The target is U6 snRNA-associated Sm-like protein LSm6, a subunit of eukaryotic RNA-binding LSm rings. The site spans a helix, neighbouring strands and loops.

Target sequence: MSEAESLDRIDPSKFLGGIIGSSVKVKLHNGVEYQGDLQTIDGYMNVALENGKEVIDNKVTKHYGDVFLRGNNVLYISEN

Starting antibody Fv: VH: EVTLKESGPALVKPTQTLTLTCTFSGFSVSDRGNTVGWIRQPPGKALEWLANIYYKDFKIYNPSLKNRLTISKDTSKNQVVLTMTNMDPVDTATYYCARRYLFSFAVWGQGTMVTVSS VL: DIQMTQSPSSLSASVGDRVTITCLASEDIIFWLAWYQQKPGKAPKLLIYAASNLYSGVPSRFSGSGSGTDYTLTISSLQPEDFATYYCQQNAGFTMTFGGGTKVEIK

Folding the sequences together gives this model.
């Protein structure tokens, strides 16, 4: 087996595709978190959320409808 | 089994609006994670992506055609609809709908040929 | 927008030959590239996703490689049924771009 087998164990297509439609947390580099329902994400980590909320220090600070987050600001995304 | 089928007119006159419908079997247009796109191919030429509609209602259009395209879902008929305004003979092409899986167009319809002429 | 330059535009090869097709992206697409095969009169079929992953049911003679801006489709031993046009497509951003295609003719 080869290096390709190692890369196949971590398949970003399956991971990112699998969380579409789920409730997610998106952590930004500046420490701000957004929570909402993932409408879609691209390979640059640009994120479109529905029912988005801004969360700072574990408190909801703002409610949004649709939220667009630029991938260069995203530290990580996780499923709730 | 997942299948897609395009339907619409075979002949359109210049300046008219084209409406194409993509009908799905084996999945619902409202299923989570579904993304459907439209792609066209003029005779003998390369594939050209037109638009995607992502889960729920997020939509992205080819920037060069953005002012002429509208994509939407019709959940009651399990369909995606593409509208293209101000048709011109250069828009003569086979039009495909396709479902994205693994960030790629994994399932394609058979295509429908649209000729734009007087 | 991200432009995809595919080369060659056409090639002729014999059954059993190793065939290589390249795509260059105008900016980093981070392995978010697909390869499709299209036979005359038919819809395209997905061969490779995410640069190097073989799609289900695709023969193992097809392989993809590359990173950054440079990507390659390889057919290790060309078969008569591989006569087709091949397209690359970037799917890194929300917009999508196909390459111009490579027509493979078997001598």
């Amino acid at each position: 087996m080869s290096e390709a087998e190692s890369l196949d164990r971590i398949d970003p297509s399956k991971f990112l595709g699998g969380i579409i439609g789920s409730s997610v947390k998106v952590k930004l580099h500046n420490g701000v978190e957004y929570q909402g329902d993932l409408q879609t994400i691209d390979g640059y980590m640009n994120v479109a959320l529905e029912n988005g909320k801004e969360v700072i220090d574990n408190k909801v600070t703002k409610h949004y409808g649709d939220v667009f987050l630029r991938g260069n600001n995203v530290l990580y995304i996780s499923e709730n | 089994e997942v299948t897609l089928k395009e339907s619409g007119p075979a002949l359109v006159k210049p300046t008219q609006t084209l409406t194409l419908t993509c009908t799905f079997s084996g999945f619902s247009v409202s299923d989570r994670g579904n993304t459907v796109g439209w792609i066209r191919q003029p005779p003998g030429k390369a594939l050209e992506w037109l638009a995607n509609i992502y889960y729920k209602d997020f939509k992205i259009y080819n920037p060069s055609l953005k002012n002429r395209l509208t994509i939407s879902k019709d959940t009651s008929k399990n369909q995606v609809v593409l509208t293209m305004t101000n048709m011109d003979p250069v828009d003569t092409a086979t039009y495909y709908c396709a479902r994205r899986y693994l960030f790629s167009f994994a399932v394609w319809g058979q295509g429908t040929m649209v000729t734009v002429s007087s | 927008d991200i432009q995809m330059t595919q080369s060659p535009s056409s090639l002729s090869a014999s059954v059993g030959d190793r065939v290589t097709i390249t795509c260059l992206a105008s900016e980093d697409i981070i392995f978010w590239l697909a390869w499709y095969q299209q036979k005359p009169g038919k819809a395209p079929k997905l061969l490779i996703y995410a640069a190097s992953n073989l799609y289900s049911g695709v023969p193992s003679r097809f392989s993809g490689s590359g990173s950054g801006t440079d990507y390659t489709l390889t057919i290790s031993s060309l078969q008569p049924e591989d006569f087709a046009t091949y397209y690359c497509q970037q799917n890194a951003g929300f917009t999508m771009t196909f390459g111009g295609g490579t027509k493979v003719e078997i001598k």

Numbering is sequential along each chain. The heavy chain covers target I20, Q39 and T40, the light chain surrounds target G43 and Y44, and both reach the helix at target S13. All structures and binding effects here come from computation, not measurement. Each mutant derives from the incumbent, the best design so far.

## Mutant 1

Heavy-chain R100A with light-chain I29V+W32F improves predicted binding and becomes the incumbent. Light-chain F32 keeps tryptophan's packing against target P12, S13, L16 and G43 but cannot hydrogen-bond to the G43 backbone. The other two positions make little or no contact, so the gain has no clear source.

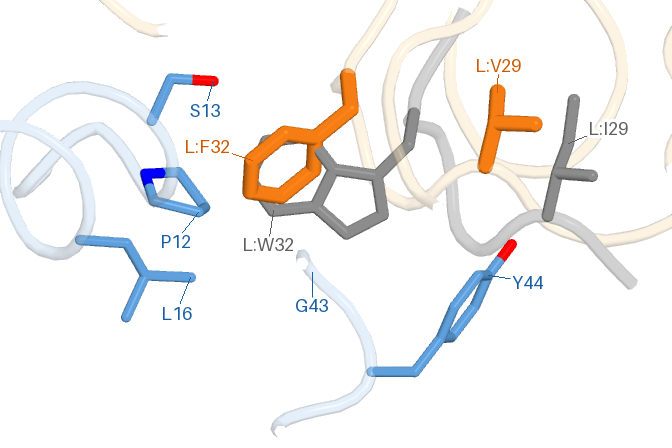
Light-chain W32F+I29V near target P12, S13, L16, G43 and Y44, with old side chains gray, new ones orange and target residues blue. These views use one predicted model apiece and draw its polar contacts as dashes; only those that persist from model to model count as bonds in the text.

## Mutant 2

The modelled interaction of light-chain A92N loses strength against the incumbent. Alanine rests against target Y44 and shares a backbone hydrogen bond with G43. Asparagine still bonds to G43 but gives up the packing, suggesting that a small nonpolar side chain fits better.

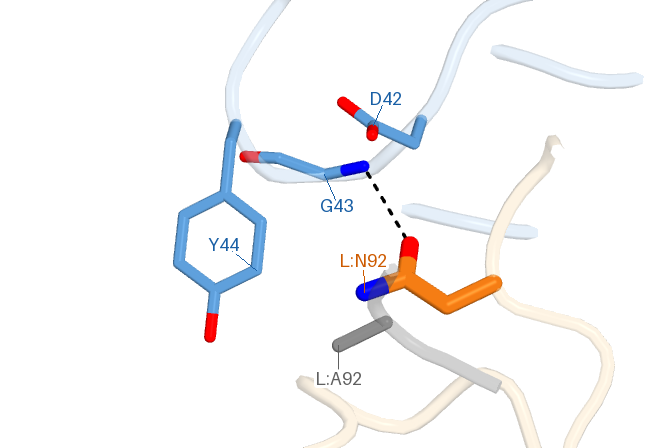
Light-chain A92N beside target D42, G43 and Y44.

## Mutant 3

The computed verdict on heavy-chain R32K+F103Y+S104P is an impaired binder. Lysine loses arginine's salt bridge to target D37 and hydrogen bond to G21. Tyrosine loses phenylalanine's hold on the target helix, possibly because the adjacent proline, itself without steady contact, reshapes the loop.

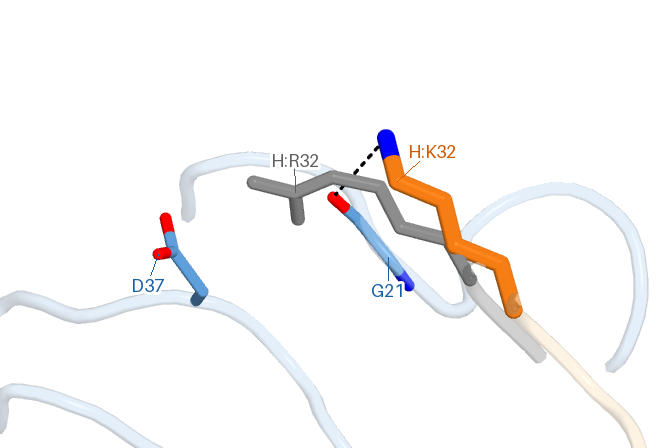
Heavy-chain R32K with target G21 and D37.

## Mutant 4

Once light-chain A92D is present, expected affinity is far lower. No reliable pose emerges, though placing a charge where alanine meets target Y44 is plausibly costly.

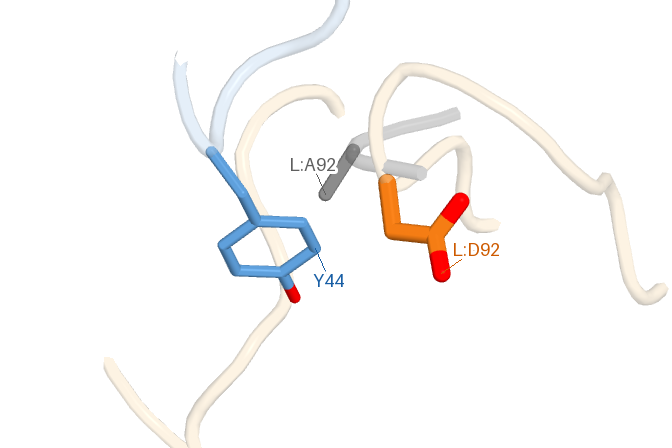
Light-chain A92D, overlaid on the earlier pose, beside target Y44.

## Mutant 5

With heavy-chain Y55F+F58L and light-chain G93L, predicted binding deteriorates. Heavy-chain F55 adds contact with target I20, and light-chain L93 settles against target Y44. Heavy-chain L58, however, holds only target Q39, leaving T40, A48 and F68. Losing the ring's broad coverage may outweigh the additions.

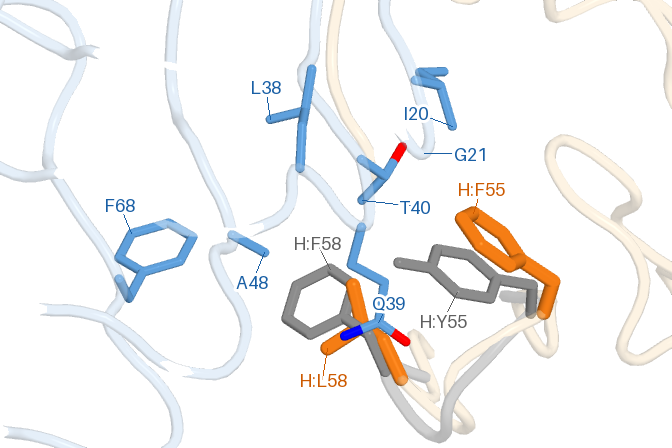
Heavy-chain Y55F+F58L with target I20, Q39, T40, A48 and F68.

## Mutant 6

The interaction made by heavy-chain F103L is modelled as weaker than the incumbent's. Phenylalanine lies against target S13, L16, G17 and I20, whereas leucine only grazes this patch. A flat ring probably fills the space over the helical glycine better.

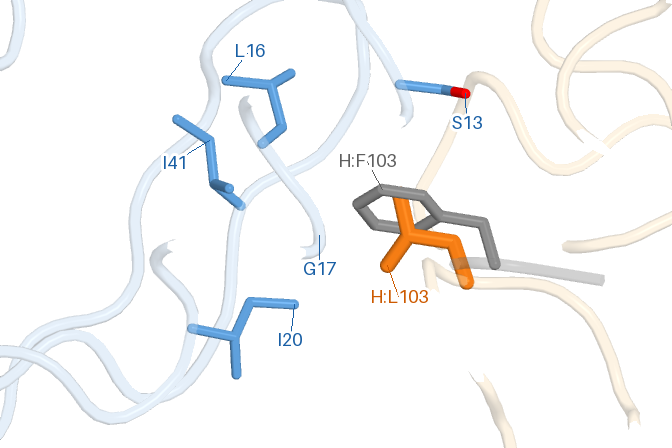
Heavy-chain F103L among target S13, L16, G17, I20 and I41.

## Mutant 7

Heavy-chain K56R+F103Y with light-chain G93S is predicted to be an improved binder and becomes the incumbent. Arginine preserves the salt bridge to target E50 and adds a backbone hydrogen bond with Q39, while serine packs against target Y44. Tyrosine, now without a neighbouring proline, touches the target helix and hydrogen-bonds to the I41 backbone, which phenylalanine's ring cannot do. Any of the three may contribute.

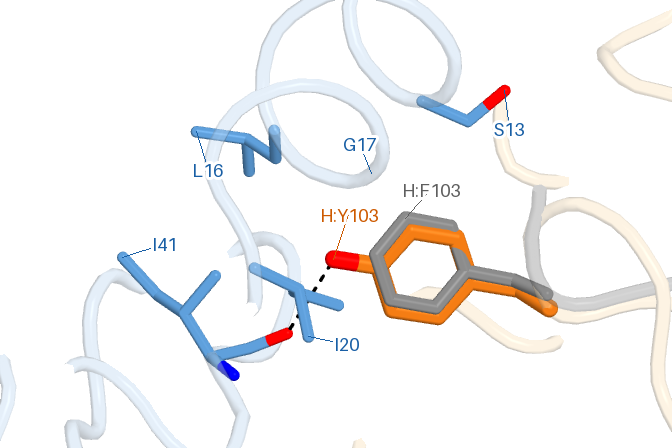
Heavy-chain F103Y among target S13, L16, G17, I20 and I41.

## Mutant 8

With heavy-chain Y55W in place, predicted affinity is higher, and this mutant takes over as incumbent. Tyrosine contacts target Q39 and hydrogen-bonds to the L38 backbone. Tryptophan spans target I20, G21 and Q39 and bonds to the Q39 backbone instead. Its larger ring apparently covers more surface while still supplying a donor.

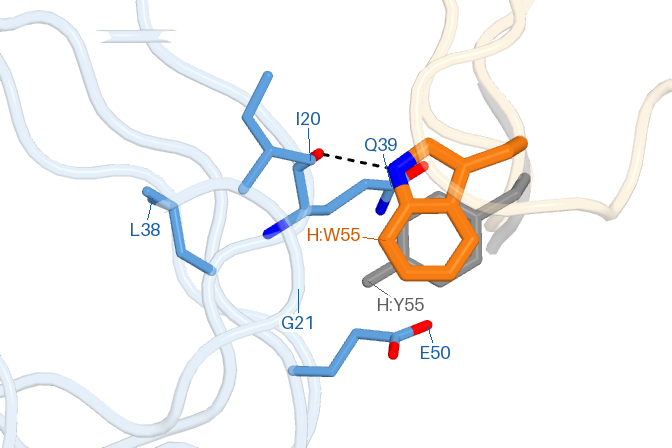
Heavy-chain Y55W with target I20, G21, L38 and Q39.

## Mutant 9

Computed binding deteriorates sharply for heavy-chain Y54L+R56Q with light-chain A92K. Leucine keeps target T40 but loses Q39, and neutral glutamine forfeits the salt bridge to target E50. Lysine retains alanine's contacts, but light-chain D28 and I30 lose theirs with target Y44, perhaps through crowding.

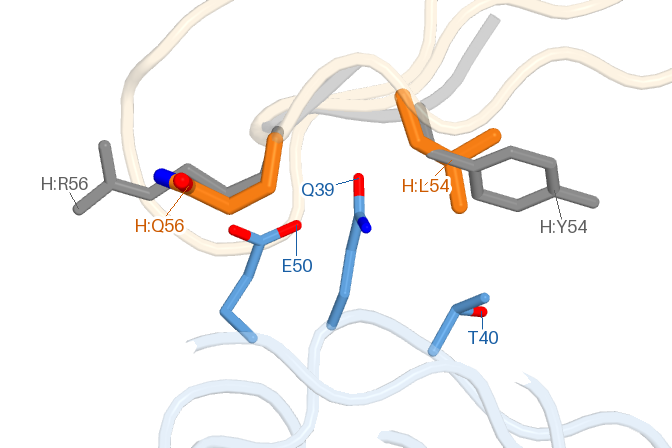
Heavy-chain R56Q+Y54L with target Q39, T40 and E50.

## Mutant 10

The modelled interaction loses much of its strength with heavy-chain Y54Q+Y103L and light-chain I30M. Glutamine hydrogen-bonds to target Q39, but heavy-chain D57 and F58 lose their backbone bonds to it. Leucine trades target S13 and the I41 hydrogen bond for G17 and I20. Methionine preserves isoleucine's contacts, making the heavy-chain mutations the likelier cause.

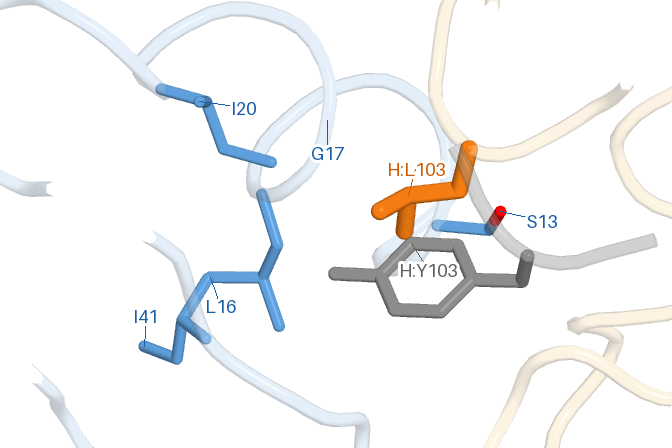
Heavy-chain Y103L near target S13, G17, I20 and I41.

## Mutant 11

The predicted verdict on light-chain Y49H+N53D+L54E is a roughly equivalent binder, so the incumbent stays. Aspartate forms a salt bridge with target R9 but also lies near negatively charged target D11, so attraction and repulsion may cancel. The other two positions make no stable contact before or after.

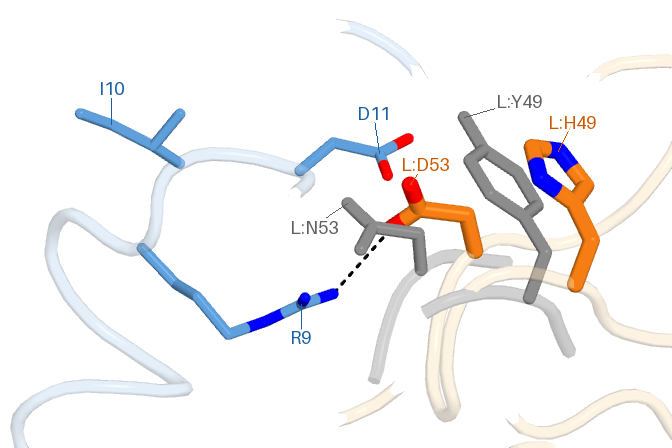
Light-chain N53D+Y49H near target R9, I10 and D11.

## Mutant 12

Once heavy-chain R32Y+F58T and light-chain D28I are introduced, expected affinity is much lower. The original residues engage separate patches: arginine at target I20 and G21, phenylalanine across the strands, and aspartate at target Y44. The mutant cannot be placed reliably, leaving the cause unresolved.

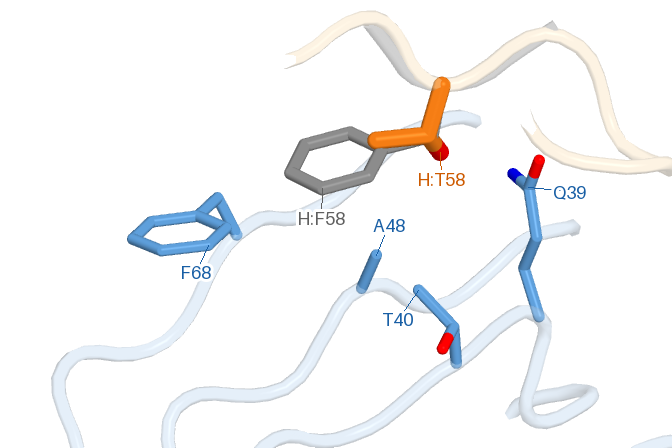
Heavy-chain F58T, overlaid on the earlier pose, with target Q39, T40, A48 and F68.

## Mutant 13

For light-chain V29A, predicted binding holds about steady, and the incumbent keeps valine. Both side chains merely brush target Y44, consistent with a minor role.

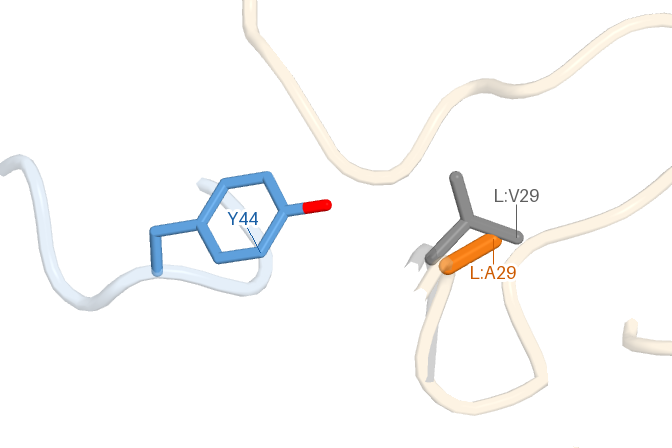
Light-chain V29A near target Y44.

## Mutant 14

The modelled interaction of light-chain Y49R+A50E+S52D roughly matches the incumbent's without displacing it. These formerly peripheral positions now engage the target: aspartate forms a salt bridge with R9, and glutamate hydrogen-bonds to R9 and S13. Yet glutamate approaches target D11 and arginine approaches target K14, and these like charges may offset the gains.

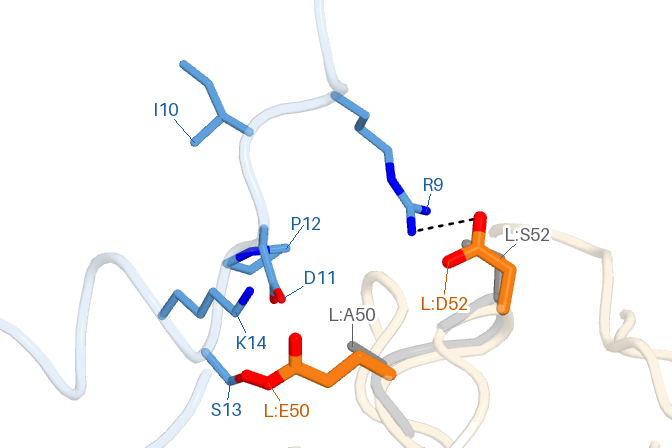
Light-chain A50E+S52D near target R9, D11, S13 and K14.

## Mutant 15

Heavy-chain D57G with light-chain V29I+F32W is computed to be a comparable binder and is not carried forward. Glycine keeps the backbone bond to target Q39, which needs no side chain. Tryptophan covers the same residues as phenylalanine, and isoleucine still skims target Y44. Since both undo mutations from mutant 1, heavy-chain R100A may have mattered there, although it is never tested alone.

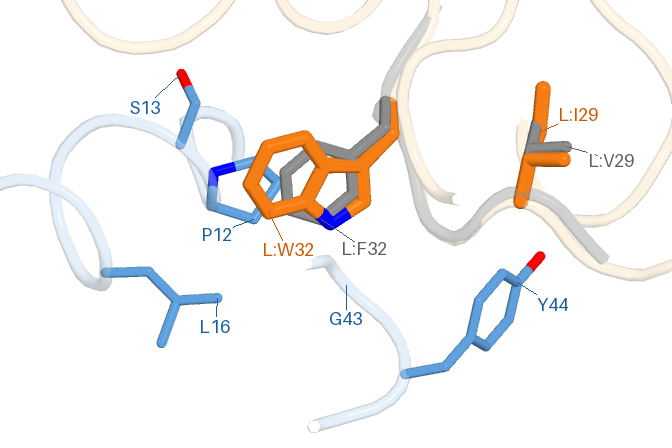
Light-chain F32W+V29I with target P12, S13, L16, G43 and Y44.

## Mutant 16

With heavy-chain Y54L+W55V and light-chain E27V in the sequence, predicted affinity is far lower. Heavy-chain V55 loses all of tryptophan's contacts, and heavy-chain L54 retains only target T40. Backbone bonds from heavy-chain positions 56–58 to target Q39 also vanish, suggesting that the rings help seat this loop. Light-chain position 27 remains marginal.

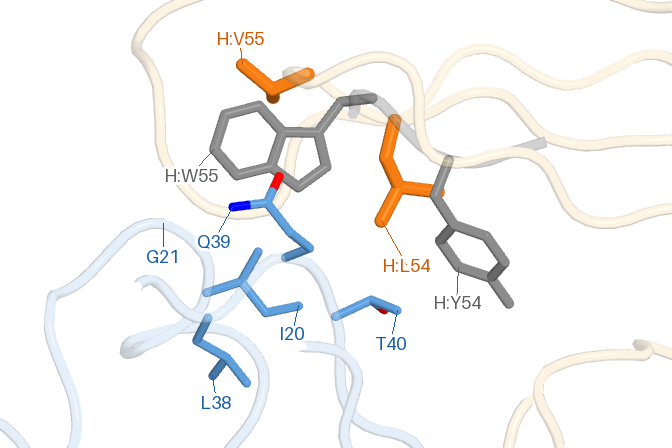
Heavy-chain W55V+Y54L with target I20, G21, Q39 and T40.

## Mutant 17

Modelled binding deteriorates with heavy-chain G33L+W55Q and light-chain F32L. Glutamine keeps the hydrogen bond to target Q39 but loses I20 and G21, while light-chain L32 no longer reaches target L16 or G43. New packing by heavy-chain L33 against target G17 and I20 apparently cannot replace the two rings.

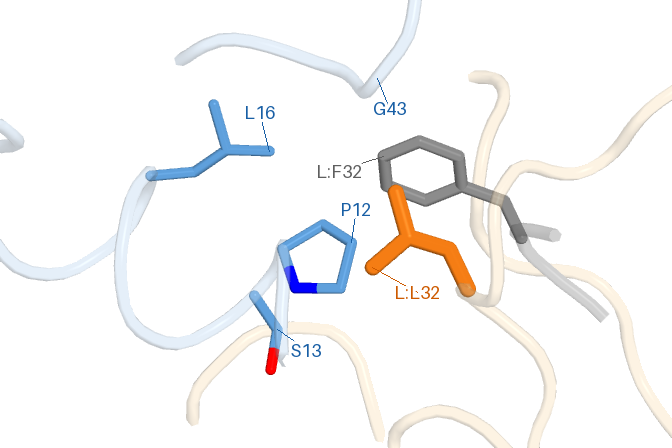
Light-chain F32L with target P12, S13, L16 and G43.

## Mutant 18

The predicted interaction weakens greatly with heavy-chain Y103L and light-chain L54D+A92V. Leucine again loses target S13 and the I41 hydrogen bond. Valine keeps alanine's contacts, and aspartate makes no steady ones. Heavy-chain W55 also gives up target I20 and its Q39 hydrogen bond for D37 and L38, hinting at a broader shift in fit.

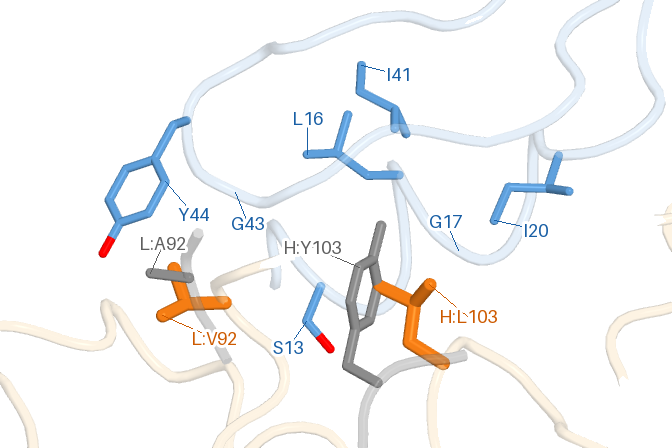
Heavy-chain Y103L and light-chain A92V with target S13, I20, I41, G43 and Y44.

## Final design and target preferences

The best design is mutant 8, predicted to bind far better than the start. It carries heavy-chain Y55W+K56R+R100A+F103Y and light-chain I29V+W32F+G93S.

Final sequence: VH: EVTLKESGPALVKPTQTLTLTCTFSGFSVSDRGNTVGWIRQPPGKALEWLANIYWRDFKIYNPSLKNRLTISKDTSKNQVVLTMTNMDPVDTATYYCARAYLYSFAVWGQGTMVTVSS VL: DIQMTQSPSSLSASVGDRVTITCLASEDVIFFLAWYQQKPGKAPKLLIYAASNLYSGVPSRFSGSGSGTDYTLTISSLQPEDFATYYCQQNASFTMTFGGGTKVEIK

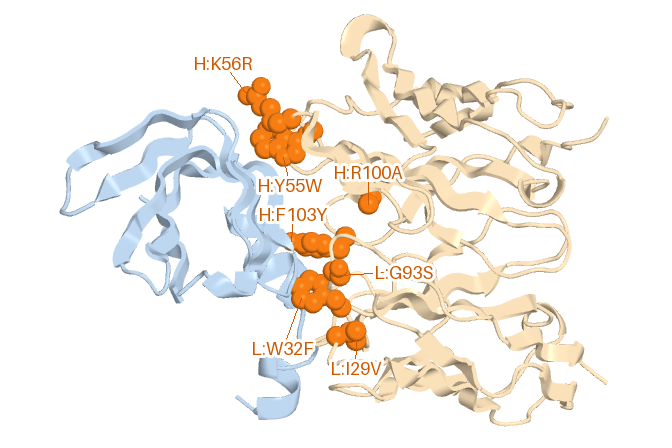
The final complex, with the target pale blue, the binder pale orange and side chains that differ from the start as orange spheres.

Around target Q39, the predictions favor aromatic residues at heavy-chain 54, 55 and 58, with the loop's backbone hydrogen bonds intact, and a positive charge at heavy-chain 56 facing target E50. Of these, only tryptophan at 55 is supported by an isolated mutation. Against the target helix they favor rings: tyrosine or phenylalanine at heavy-chain 103, and phenylalanine or tryptophan at light-chain 32. Beside target G43 and Y44 they favor alanine at light-chain 92. Heavy-chain R32 and light-chain F94 also carry the interface, although the former is never varied alone and the latter not at all.

The predictions disfavor replacing the interface rings with smaller side chains and placing polar or charged residues at light-chain 92. Extra charges facing the mixed patch of target R9, D11 and K14 bring no computed benefit.